Target: addiction module toxin RelE, from the Microgenomates group (possibly one domain of it): MYEIILSPLAVKRYKRIGTKEQPKADRKIESLSNNPFIGKALSGEYKGRFSLRAWPLRIIYTIDREAQTVTIITINYRGSVYKN

Starting nanobody (VHH), numbered sequentially along the chain: QVQLQESGGGLVQAGGSLRLSCATSTHIGDFHTFAWFRQAPGKEREFVAVLRIITGRTDYANSVKNRFTISRDNAKNTVYLQMNSLKPEDTAVYYCAASGIPIFTRDREYFDNWGQGTQVTVSS

A model of the two together, with the target as the first chain:
Amino acid sequence: MYEIILSPLAVKRYKRIGTKEQPKADRKIESLSNNPFIGKALSGEYKGRFSLRAWPLRIIYTIDREAQTVTIITINYRGSVYKN
Amino acid sequence: QVQLQESGGGLVQAGGSLRLSCATSTHIGDFHTFAWFRQAPGKEREFVAVLRIITGRTDYANSVKNRFTISRDNAKNTVYLQMNSLKPEDTAVYYCAASGIPIFTRDREYFDNWGQGTQVTVSS
């Protein structure tokens, strides 16, 4: 069972998510505690990160197997993660 | 602005029970995660229990597992710690902590809302 923490960026982004969308993010984040490998492993310059869809949101996270900890790096609306 | 107020501490004989309460000044659903920590004299504040409000998921320190239960009453905006089979080593100040973001962790550094604490003393 994995602990879940949020990076400072993820905290900032979470607080800006509308109250309708926050429960969706919560449920998806909770699922990572049971199995953090349900997301898509990223490659290239994002290697070591994972992506999980929580429509209309995308959750980016890392996994530390030794510490049994998932760190949520950022949460964004679809298409906004790479807007600049 | 948000205040957490613990109550229910006191003196109890070993083997006894106590229930601690943590009342919030706002609606309990404004928080995602509650926890209890404790601090014995001369020691660091240590994890006791954690609760995710929406899912009801819990975790416990090994030293209290099967003896302590974290729970809540949403109508009363209160989180509880039921402590059974108390031992002298459970003597500590017990703190309620809360977070408005969806963490689930034993690490006290991720909690930004804290109560003032309530003393629990377990005599042998």
């Amino acid at each position: 069972m994995y602990e879940i923490i949020l990076s400072p960026l993820a905290v900032k982004r979470y607080k800006r998510i509308g109250t309708k969308e926050q429960p969706k993010a919560d449920r998806k984040i909770e699922s990572l505690s049971n199995n953090p490998f349900i997301g898509k492993a990223l490659s290239g310059e994002y290697k070591g990160r994972f992506s999980l869809r929580a429509w209309p949101l995308r959750i980016i996270y890392t996994i530390d197997r030794e510490a049994q900890t998932v760190t949520i790096i950022t949460i964004n609306y679809r298409g906004s993660v790479y807007k600049n | 602005q948000v205040q957490l107020q613990e109550s229910g501490g006191g003196l109890v004989q070993a083997g006894g029970s106590l229930r601690l309460s943590c009342a919030t000044s706002t609606h309990i659903g404004d928080f995602h995660t509650f926890a209890w920590f404790r601090q014995a004299p001369g020691k660091e504040r240590e994890f006791v229990a954690v609760l995710r409000i929406i899912t009801g998921r819990t975790d416990y320190a090994n030293s209290v597992k099967n003896r302590f239960t974290i729970s809540r009453d949403n109508a009363k905006n209160t989180v509880y710690l039921q402590m059974n089979s108390l031992k002298p080593e459970d003597t500590a100040v017990y703190y309620c902590a809360a977070s408005g973001i969806p963490i689930f962790t034993r690490d006290r550094e991720y909690f930004d809302n804290w109560g003032q604490g309530t003393q629990v003393t377990v005599s042998s």

All structures and effects on binding described here come from computation rather than experiment.

## Candidate 1: D107R

D107R, in the nanobody's CDR3, is expected to enhance affinity. Asp107 has no lasting contact with the target, whereas Arg107 forms a salt bridge with RelE's Glu3 and a hydrogen bond to its Thr69, both on strands. Reversing the charge near a target carboxylate probably outweighs the packing that the nanobody's Arg106 loses against Glu3. This becomes the running best.

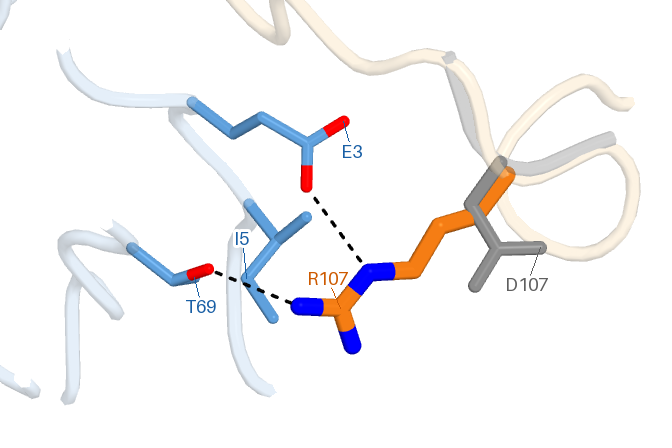
D107R near Glu3, Ile5 and Thr69, with the old side chain in gray, the new one in orange and target residues in blue. Dashes in these pictures mark polar contacts in a single prediction; a bond that most other predictions lack is treated as absent in the text.

## Candidate 2: H32R and I54T

With H32R in CDR1 and I54T in CDR2, predicted binding is stronger. His32 hydrogen-bonds to the target's helical residues Tyr14 and Asp26. Arg32, longer and positively charged, keeps the Tyr14 bond, adds one to Gln22 and makes a salt bridge with Asp26. Thr54 just brushes Asp26, where Ile54 has no stable contact. The arginine is the likelier contributor, though neither mutation is tested alone. Both are carried forward.

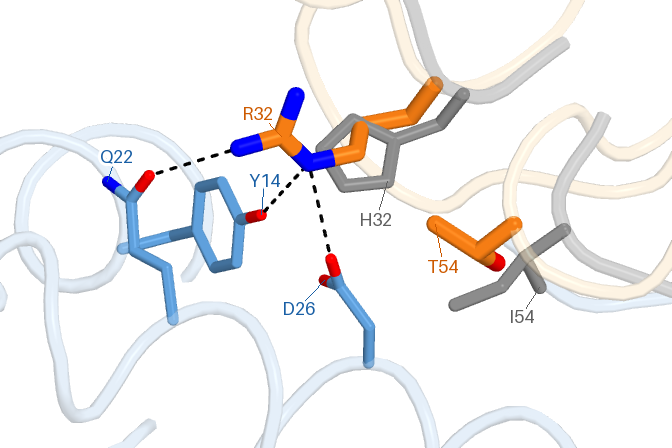
H32R and I54T with target residues Tyr14, Gln22 and Asp26.

## Candidate 3: T105K and R106K

The CDR3 pair T105K and R106K is predicted to bind far worse than the running best. Lys105 still packs against RelE's Glu3 and Ile5, and replaces the threonine's hydrogen bond to Glu3 with a salt bridge. However, the backbone hydrogen bond from position 106 to Glu3 disappears, the nanobody shifts, and its Arg57 loses bonds to the target's Ser33 and Asn34. An extra charge pair apparently cannot make up for the disturbed fit. Neither mutation is kept.

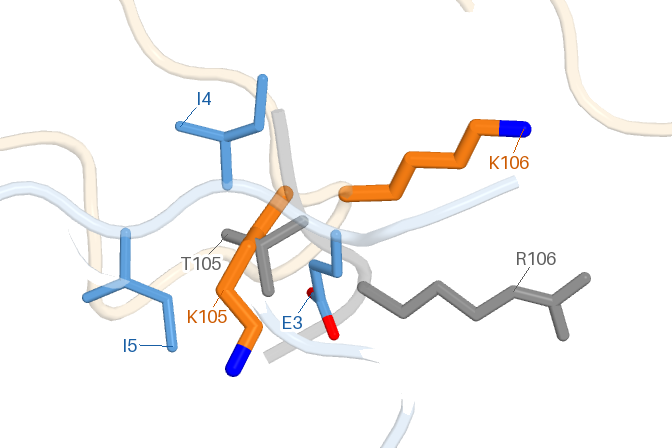
T105K and R106K with target residues Glu3, Ile4 and Ile5.

## Candidate 4: R57K and G100L

Combining R57K in CDR2 with G100L in CDR3 leaves predicted binding about the same. Arg57 makes a salt bridge with the target's Glu30 and hydrogen bonds to Ser33 and Asn34. Lys57 retains only the Asn34 bond, but packs against RelE's Met1. Leu100, like the glycine, merely grazes the target's Tyr14. Arg57's polar contacts therefore seem replaceable, unless the two mutations offset each other. The running best stands.

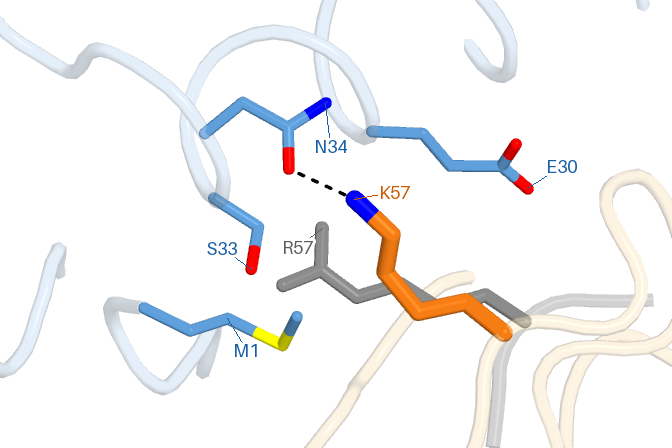
R57K with target residues Met1, Glu30, Ser33 and Asn34.

## Candidate 5: R32P and R57K

R32P together with R57K is expected to hurt badly. Proline has neither the charge nor the hydrogen-bond donors of Arg32, so the bonds to RelE's Tyr14, Gln22 and Asp26 give way to faint contact with Tyr14 and Asp26. Lys57 lacks the Glu30 salt bridge but still bonds to Ser33 and Asn34. Since R57K is tolerated in candidate 4, the proline is the more probable cause. The pair is dropped.

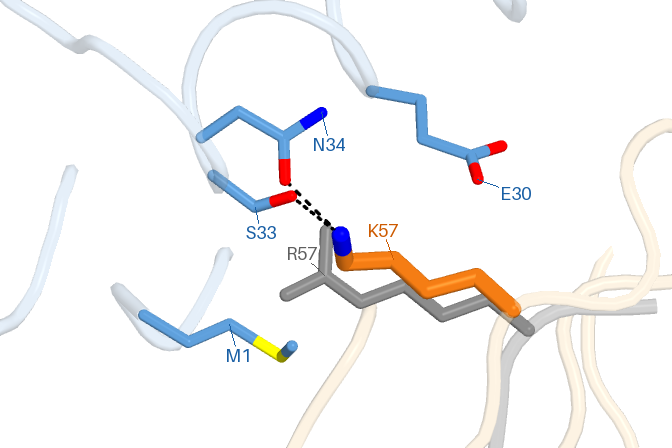
R57K beside the target's Met1, Glu30, Ser33 and Asn34.

## Candidate 6: P102N and T105K

The candidate carrying P102N and T105K is expected to be a much weaker binder. In the running best, Pro102 rests on the target's Leu6 and Tyr14, while Thr105 engages Glu3 and Ile5. The mutant cannot be placed reliably on RelE, so its contacts are unknown. Exchanging a rigid, nonpolar ring for an amide could loosen CDR3, and the long lysine may fit poorly against the strand. Both are discarded.

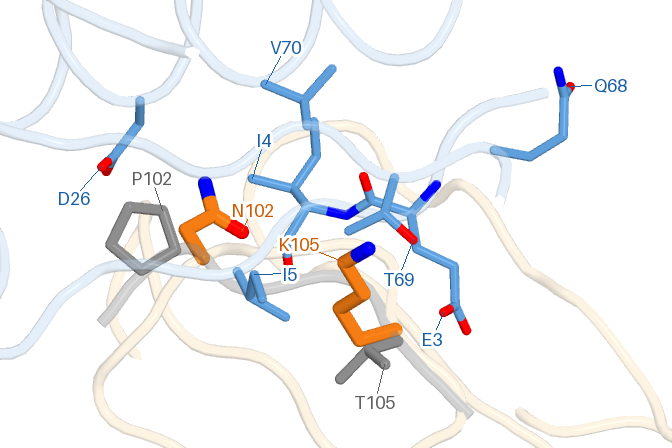
P102N and T105K laid onto the earlier design's pose, with target residues including Glu3, Ile4, Ile5 and Asp26.

## Candidate 7: I103T and T105D

With I103T and T105D, both in CDR3, predicted binding is much weaker. Ile103 packs against RelE's Ile5, a contact the smaller, polar threonine does not hold. Asp105 puts a negative charge beside the target's Glu3, where Thr105 makes a hydrogen bond. Lost hydrophobic contact and charge repulsion are both plausible causes, and their shares cannot be separated. The running best is unchanged.

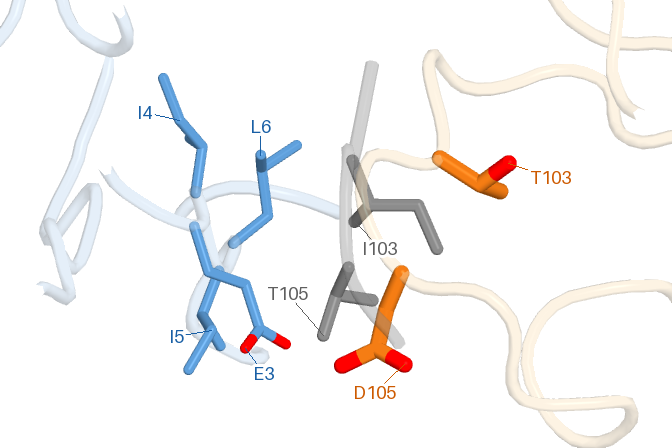
I103T and T105D with target residues Glu3, Ile4, Ile5 and Leu6.

## Candidate 8: R57K and R107G

Pairing R57K with R107G is expected to reduce affinity. Glycine has no side chain with which to keep Arg107's salt bridge to the target's Glu3 or its hydrogen bond to Thr69. Lys57 again gives up the Glu30 salt bridge while touching Met1 and bonding to Ser33 and Asn34. Read alongside candidates 1 and 4, this points mainly to the loss of Arg107. Neither mutation is adopted.

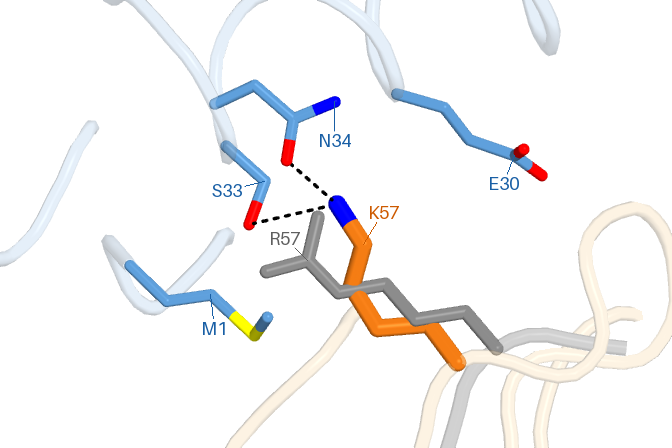
R57K shown with Met1, Glu30, Ser33 and Asn34 of the target.

## Candidate 9: Y110E

On its own, Y110E in CDR3 is predicted to bind far worse. The ring of Tyr110 lies against RelE's Ile5, and glutamate, a poor partner for a hydrocarbon side chain, makes no lasting contact. The effect spreads: the nanobody's Arg32 loses its salt bridge with Asp26, and Arg57 its bonds to Ser33 and Asn34. The tyrosine may thus help seat the whole nanobody, and it stays.

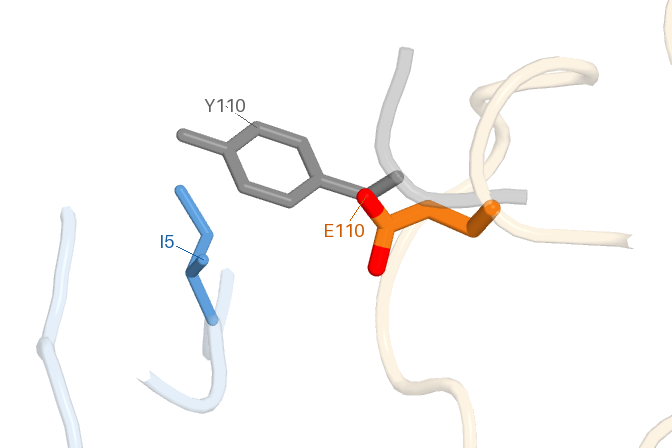
Y110E next to the target's Ile5.

## Candidate 10: P102L and T105I

P102L plus T105I is expected to hurt severely. No dependable bound structure emerges, so contacts cannot explain the result. Leucine is nonpolar, as Pro102's partners Leu6 and Tyr14 on the target would seem to favor, but it lacks proline's backbone constraint. Isoleucine is branched like Thr105 but has no hydroxyl for RelE's Glu3. Hydrophobicity alone appears insufficient for this pair of positions, and both mutations are set aside.

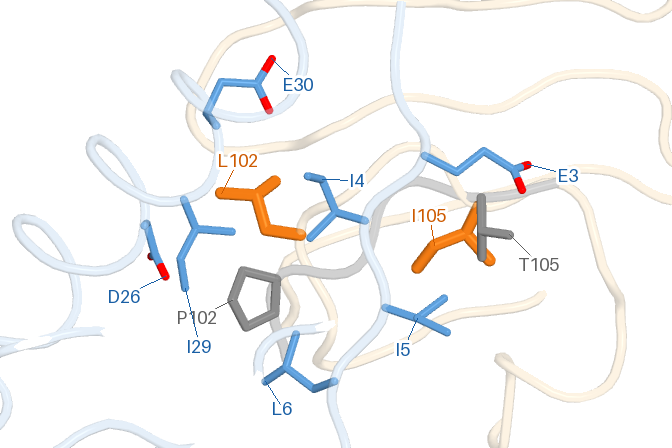
P102L and T105I laid onto the earlier design's pose, with target residues including Glu3, Ile5, Leu6 and Ile29.

## Candidate 11: F104G and R107I

For F104G with R107I, predicted binding is far weaker, and the nanobody's placement is uncertain. In the running best, Phe104 packs against the target's Ile4 and forms a backbone-to-backbone hydrogen bond with it. Glycine could in principle keep that bond, but it removes the ring and makes the loop more flexible. Isoleucine cannot reproduce Arg107's polar bonds to RelE's Glu3 and Thr69. Either loss may matter, and the pair is not kept.

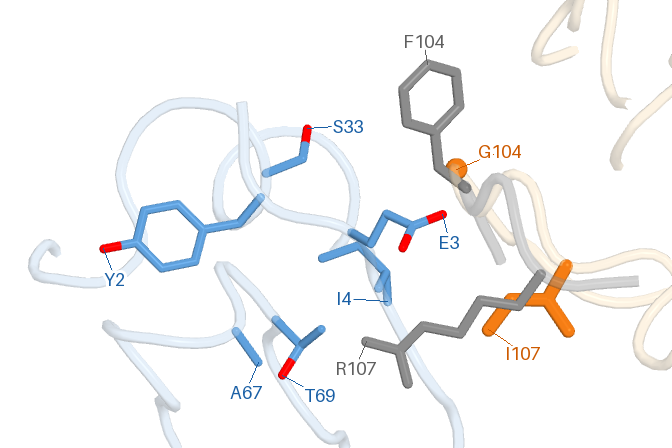
F104G and R107I with target residues including Glu3, Ile4 and Thr69.

## Candidate 12: R32K and Y110R

R32K and Y110R give what is expected to be a weaker binder. Lys32 preserves the arginine's bonds to the target's Tyr14, Gln22 and Asp26, and Arg110 still packs against Ile5, presumably through its aliphatic stem. Elsewhere, the nanobody's Ile101 loses its packing on Tyr14, and Thr105 its packing on Ile5. The mutated positions' own contacts do not explain the drop, which may reflect a looser CDR3 fit. The running best remains.

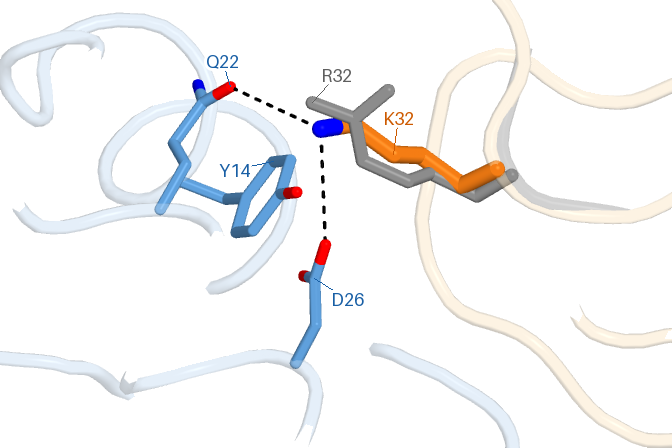
R32K with target residues Tyr14, Gln22 and Asp26.

## Candidate 13: R57I and I101V

R57I in CDR2 combined with I101V in CDR3 is expected to help. Ile57 abandons the polar bonds to RelE's Glu30, Ser33 and Asn34 and packs against Met1. Val101 keeps the isoleucine's contacts with Leu6, Val11 and Tyr14 and adds Lys15.

Neighboring nanobody residues readjust: Arg52 trades its Glu30 salt bridge for a hydrogen bond to Ser33, Thr54 bonds to Glu30, and Pro102 packs on Ile29 instead of Leu6. A better overall fit may outweigh the lost salt bridges, though neither mutation can be credited alone. This is the new running best.

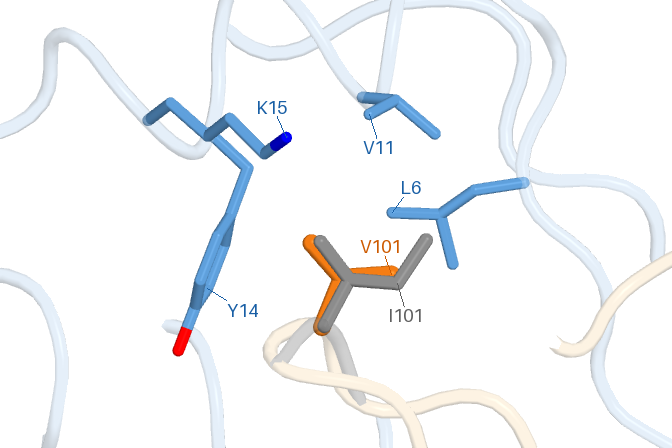
I101V with target residues Leu6, Val11, Tyr14 and Lys15.

## Candidate 14: G100Q

G100Q makes little difference to predicted binding. Gly100 only skims the target's Tyr14, and glutamine adds a similarly faint touch on Lys15 without forming a hydrogen bond. As with leucine in candidate 4, a larger side chain seems to find room but little to grip. Glycine is retained.

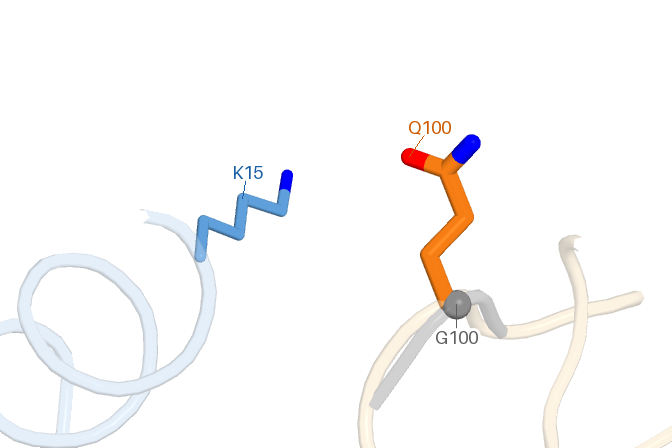
G100Q near the target's Lys15.

## Candidate 15: R52F

With R52F in CDR2, affinity is expected to be essentially unchanged. Arg52 packs against RelE's Glu30 and hydrogen-bonds to Ser33. Phenylalanine keeps the Glu30 packing and exchanges the bond for nonpolar contact with Ile4. The nanobody's Thr54 switches its hydrogen bond from Glu30 to Asp26, while Ile103 and Thr105 lose their packing on Ile5. Gains and losses appear to cancel, and Arg52 stays.

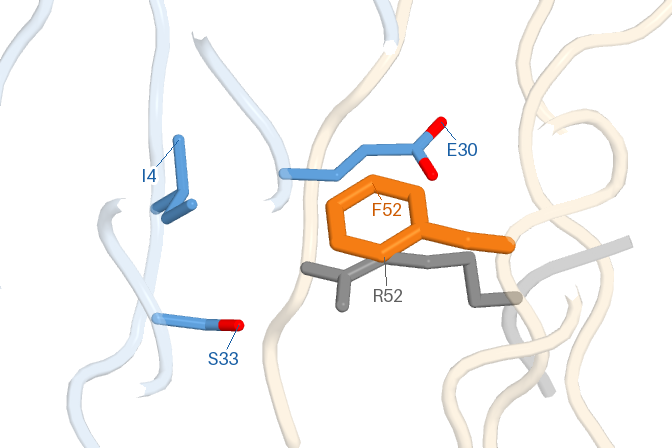
R52F with target residues Ile4, Glu30 and Ser33.

## Candidate 16: P102D and Y110M

A nanobody with P102D and Y110M is predicted to bind much worse, and no reliable complex is obtained. Aspartate would bring a charge to where Pro102 packs against the target's Tyr14 and Ile29, in a region that also holds the acidic Asp26 and Glu30. Methionine is nonpolar but lacks the flat ring that Tyr110 sets against Ile5. These explanations remain tentative, and neither mutation goes forward.

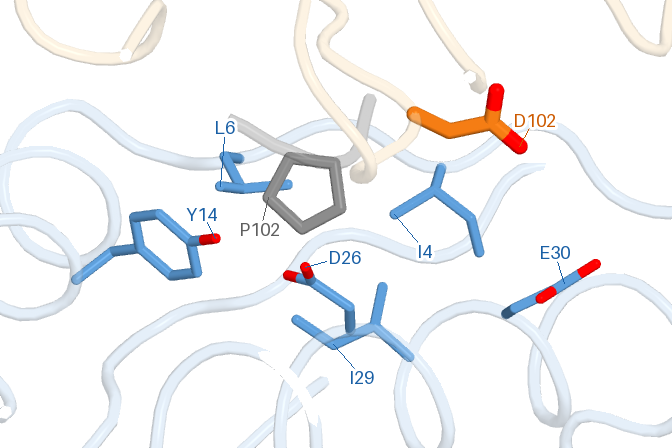
P102D with target residues including Tyr14, Asp26, Ile29 and Glu30.

## Candidate 17: G100L and Y110E

Together, G100L and Y110E are expected to reduce affinity sharply. Leu100 again only grazes RelE's Tyr14, and Glu110 again loses the tyrosine's contact with Ile5. The nanobody shifts, and its Val101 comes away from the target's Leu6. Y110E alone has a similarly large predicted cost in candidate 9, so the glutamate is probably responsible. The running best holds.

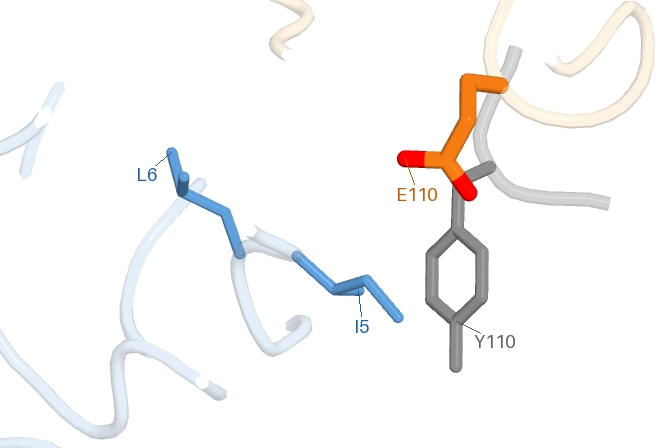
Y110E with target residues Ile5 and Leu6.

## Candidate 18: R32Y and Y110P

Predicted binding is far weaker with R32Y and Y110P. Tyr32 packs against the target's Tyr14 and Lys15 but makes none of Arg32's hydrogen bonds or its Asp26 salt bridge. Pro110 fails to hold Ile5 and may distort the loop. The nanobody moves on the target, plausibly because contacts in both CDR1 and CDR3 are disrupted. The pair is rejected.

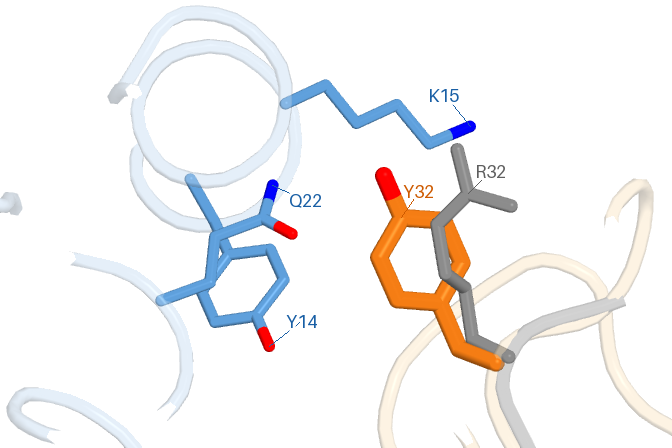
R32Y with target residues Tyr14, Lys15 and Gln22, the old binder being laid onto the new pose.

## The best design

Candidate 13 is the best overall, carrying H32R, I54T, R57I, I101V and D107R. It is predicted to bind far better than the starting nanobody, and its interface is modelled with confidence.

Final sequence: QVQLQESGGGLVQAGGSLRLSCATSTHIGDFRTFAWFRQAPGKEREFVAVLRITTGITDYANSVKNRFTISRDNAKNTVYLQMNSLKPEDTAVYYCAASGVPIFTRRREYFDNWGQGTQVTVSS

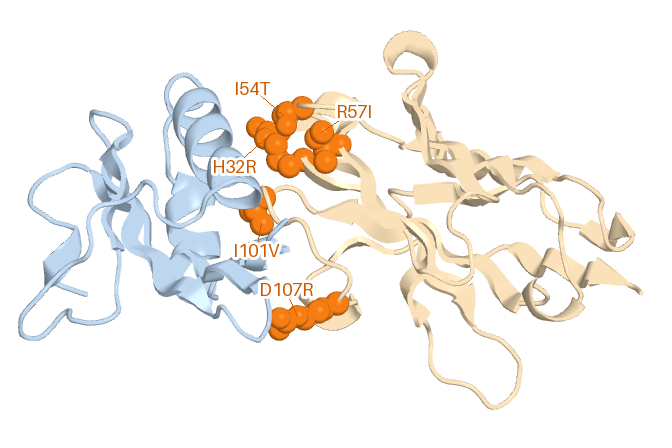
The final complex, with the target in pale blue, the nanobody in pale orange and side chains that differ from the start as orange spheres.

## What the predictions favor against RelE

Along the target's strand from Glu3 to Leu6, the predictions favor a closely fitted CDR3. Nanobody position 107 prefers arginine, which reaches Glu3 and Thr69, and position 110 prefers tyrosine against Ile5. Single mutations support both choices. Ile103 adds packing on Ile5, Phe104 pairs its backbone with Ile4, and Thr105 offers Glu3 a hydroxyl.

On the helical side, the predictions favor a long, positive hydrogen-bond donor at nanobody position 32, with arginine best supported, facing RelE's Tyr14, Gln22 and Asp26. Compact nonpolar residues, Val101 and Pro102, cover the target's patch around Leu6, Val11, Tyr14 and Ile29. CDR2 is more permissive: position 52 accepts arginine or phenylalanine, and the best design has Thr54 bonding to RelE's Glu30 and Ile57 against its Met1. Enlarging the nanobody's Gly100 brings no evident gain.

The predictions argue against acidic residues near the target's Glu3 or Ile5, and against giving up the positive charge at nanobody position 32 or 107. Every candidate that replaces Pro102 or Thr105 is expected to bind far worse, although each carries a second mutation. An added salt bridge is no guarantee of stronger predicted binding if the fit of CDR3 is disturbed.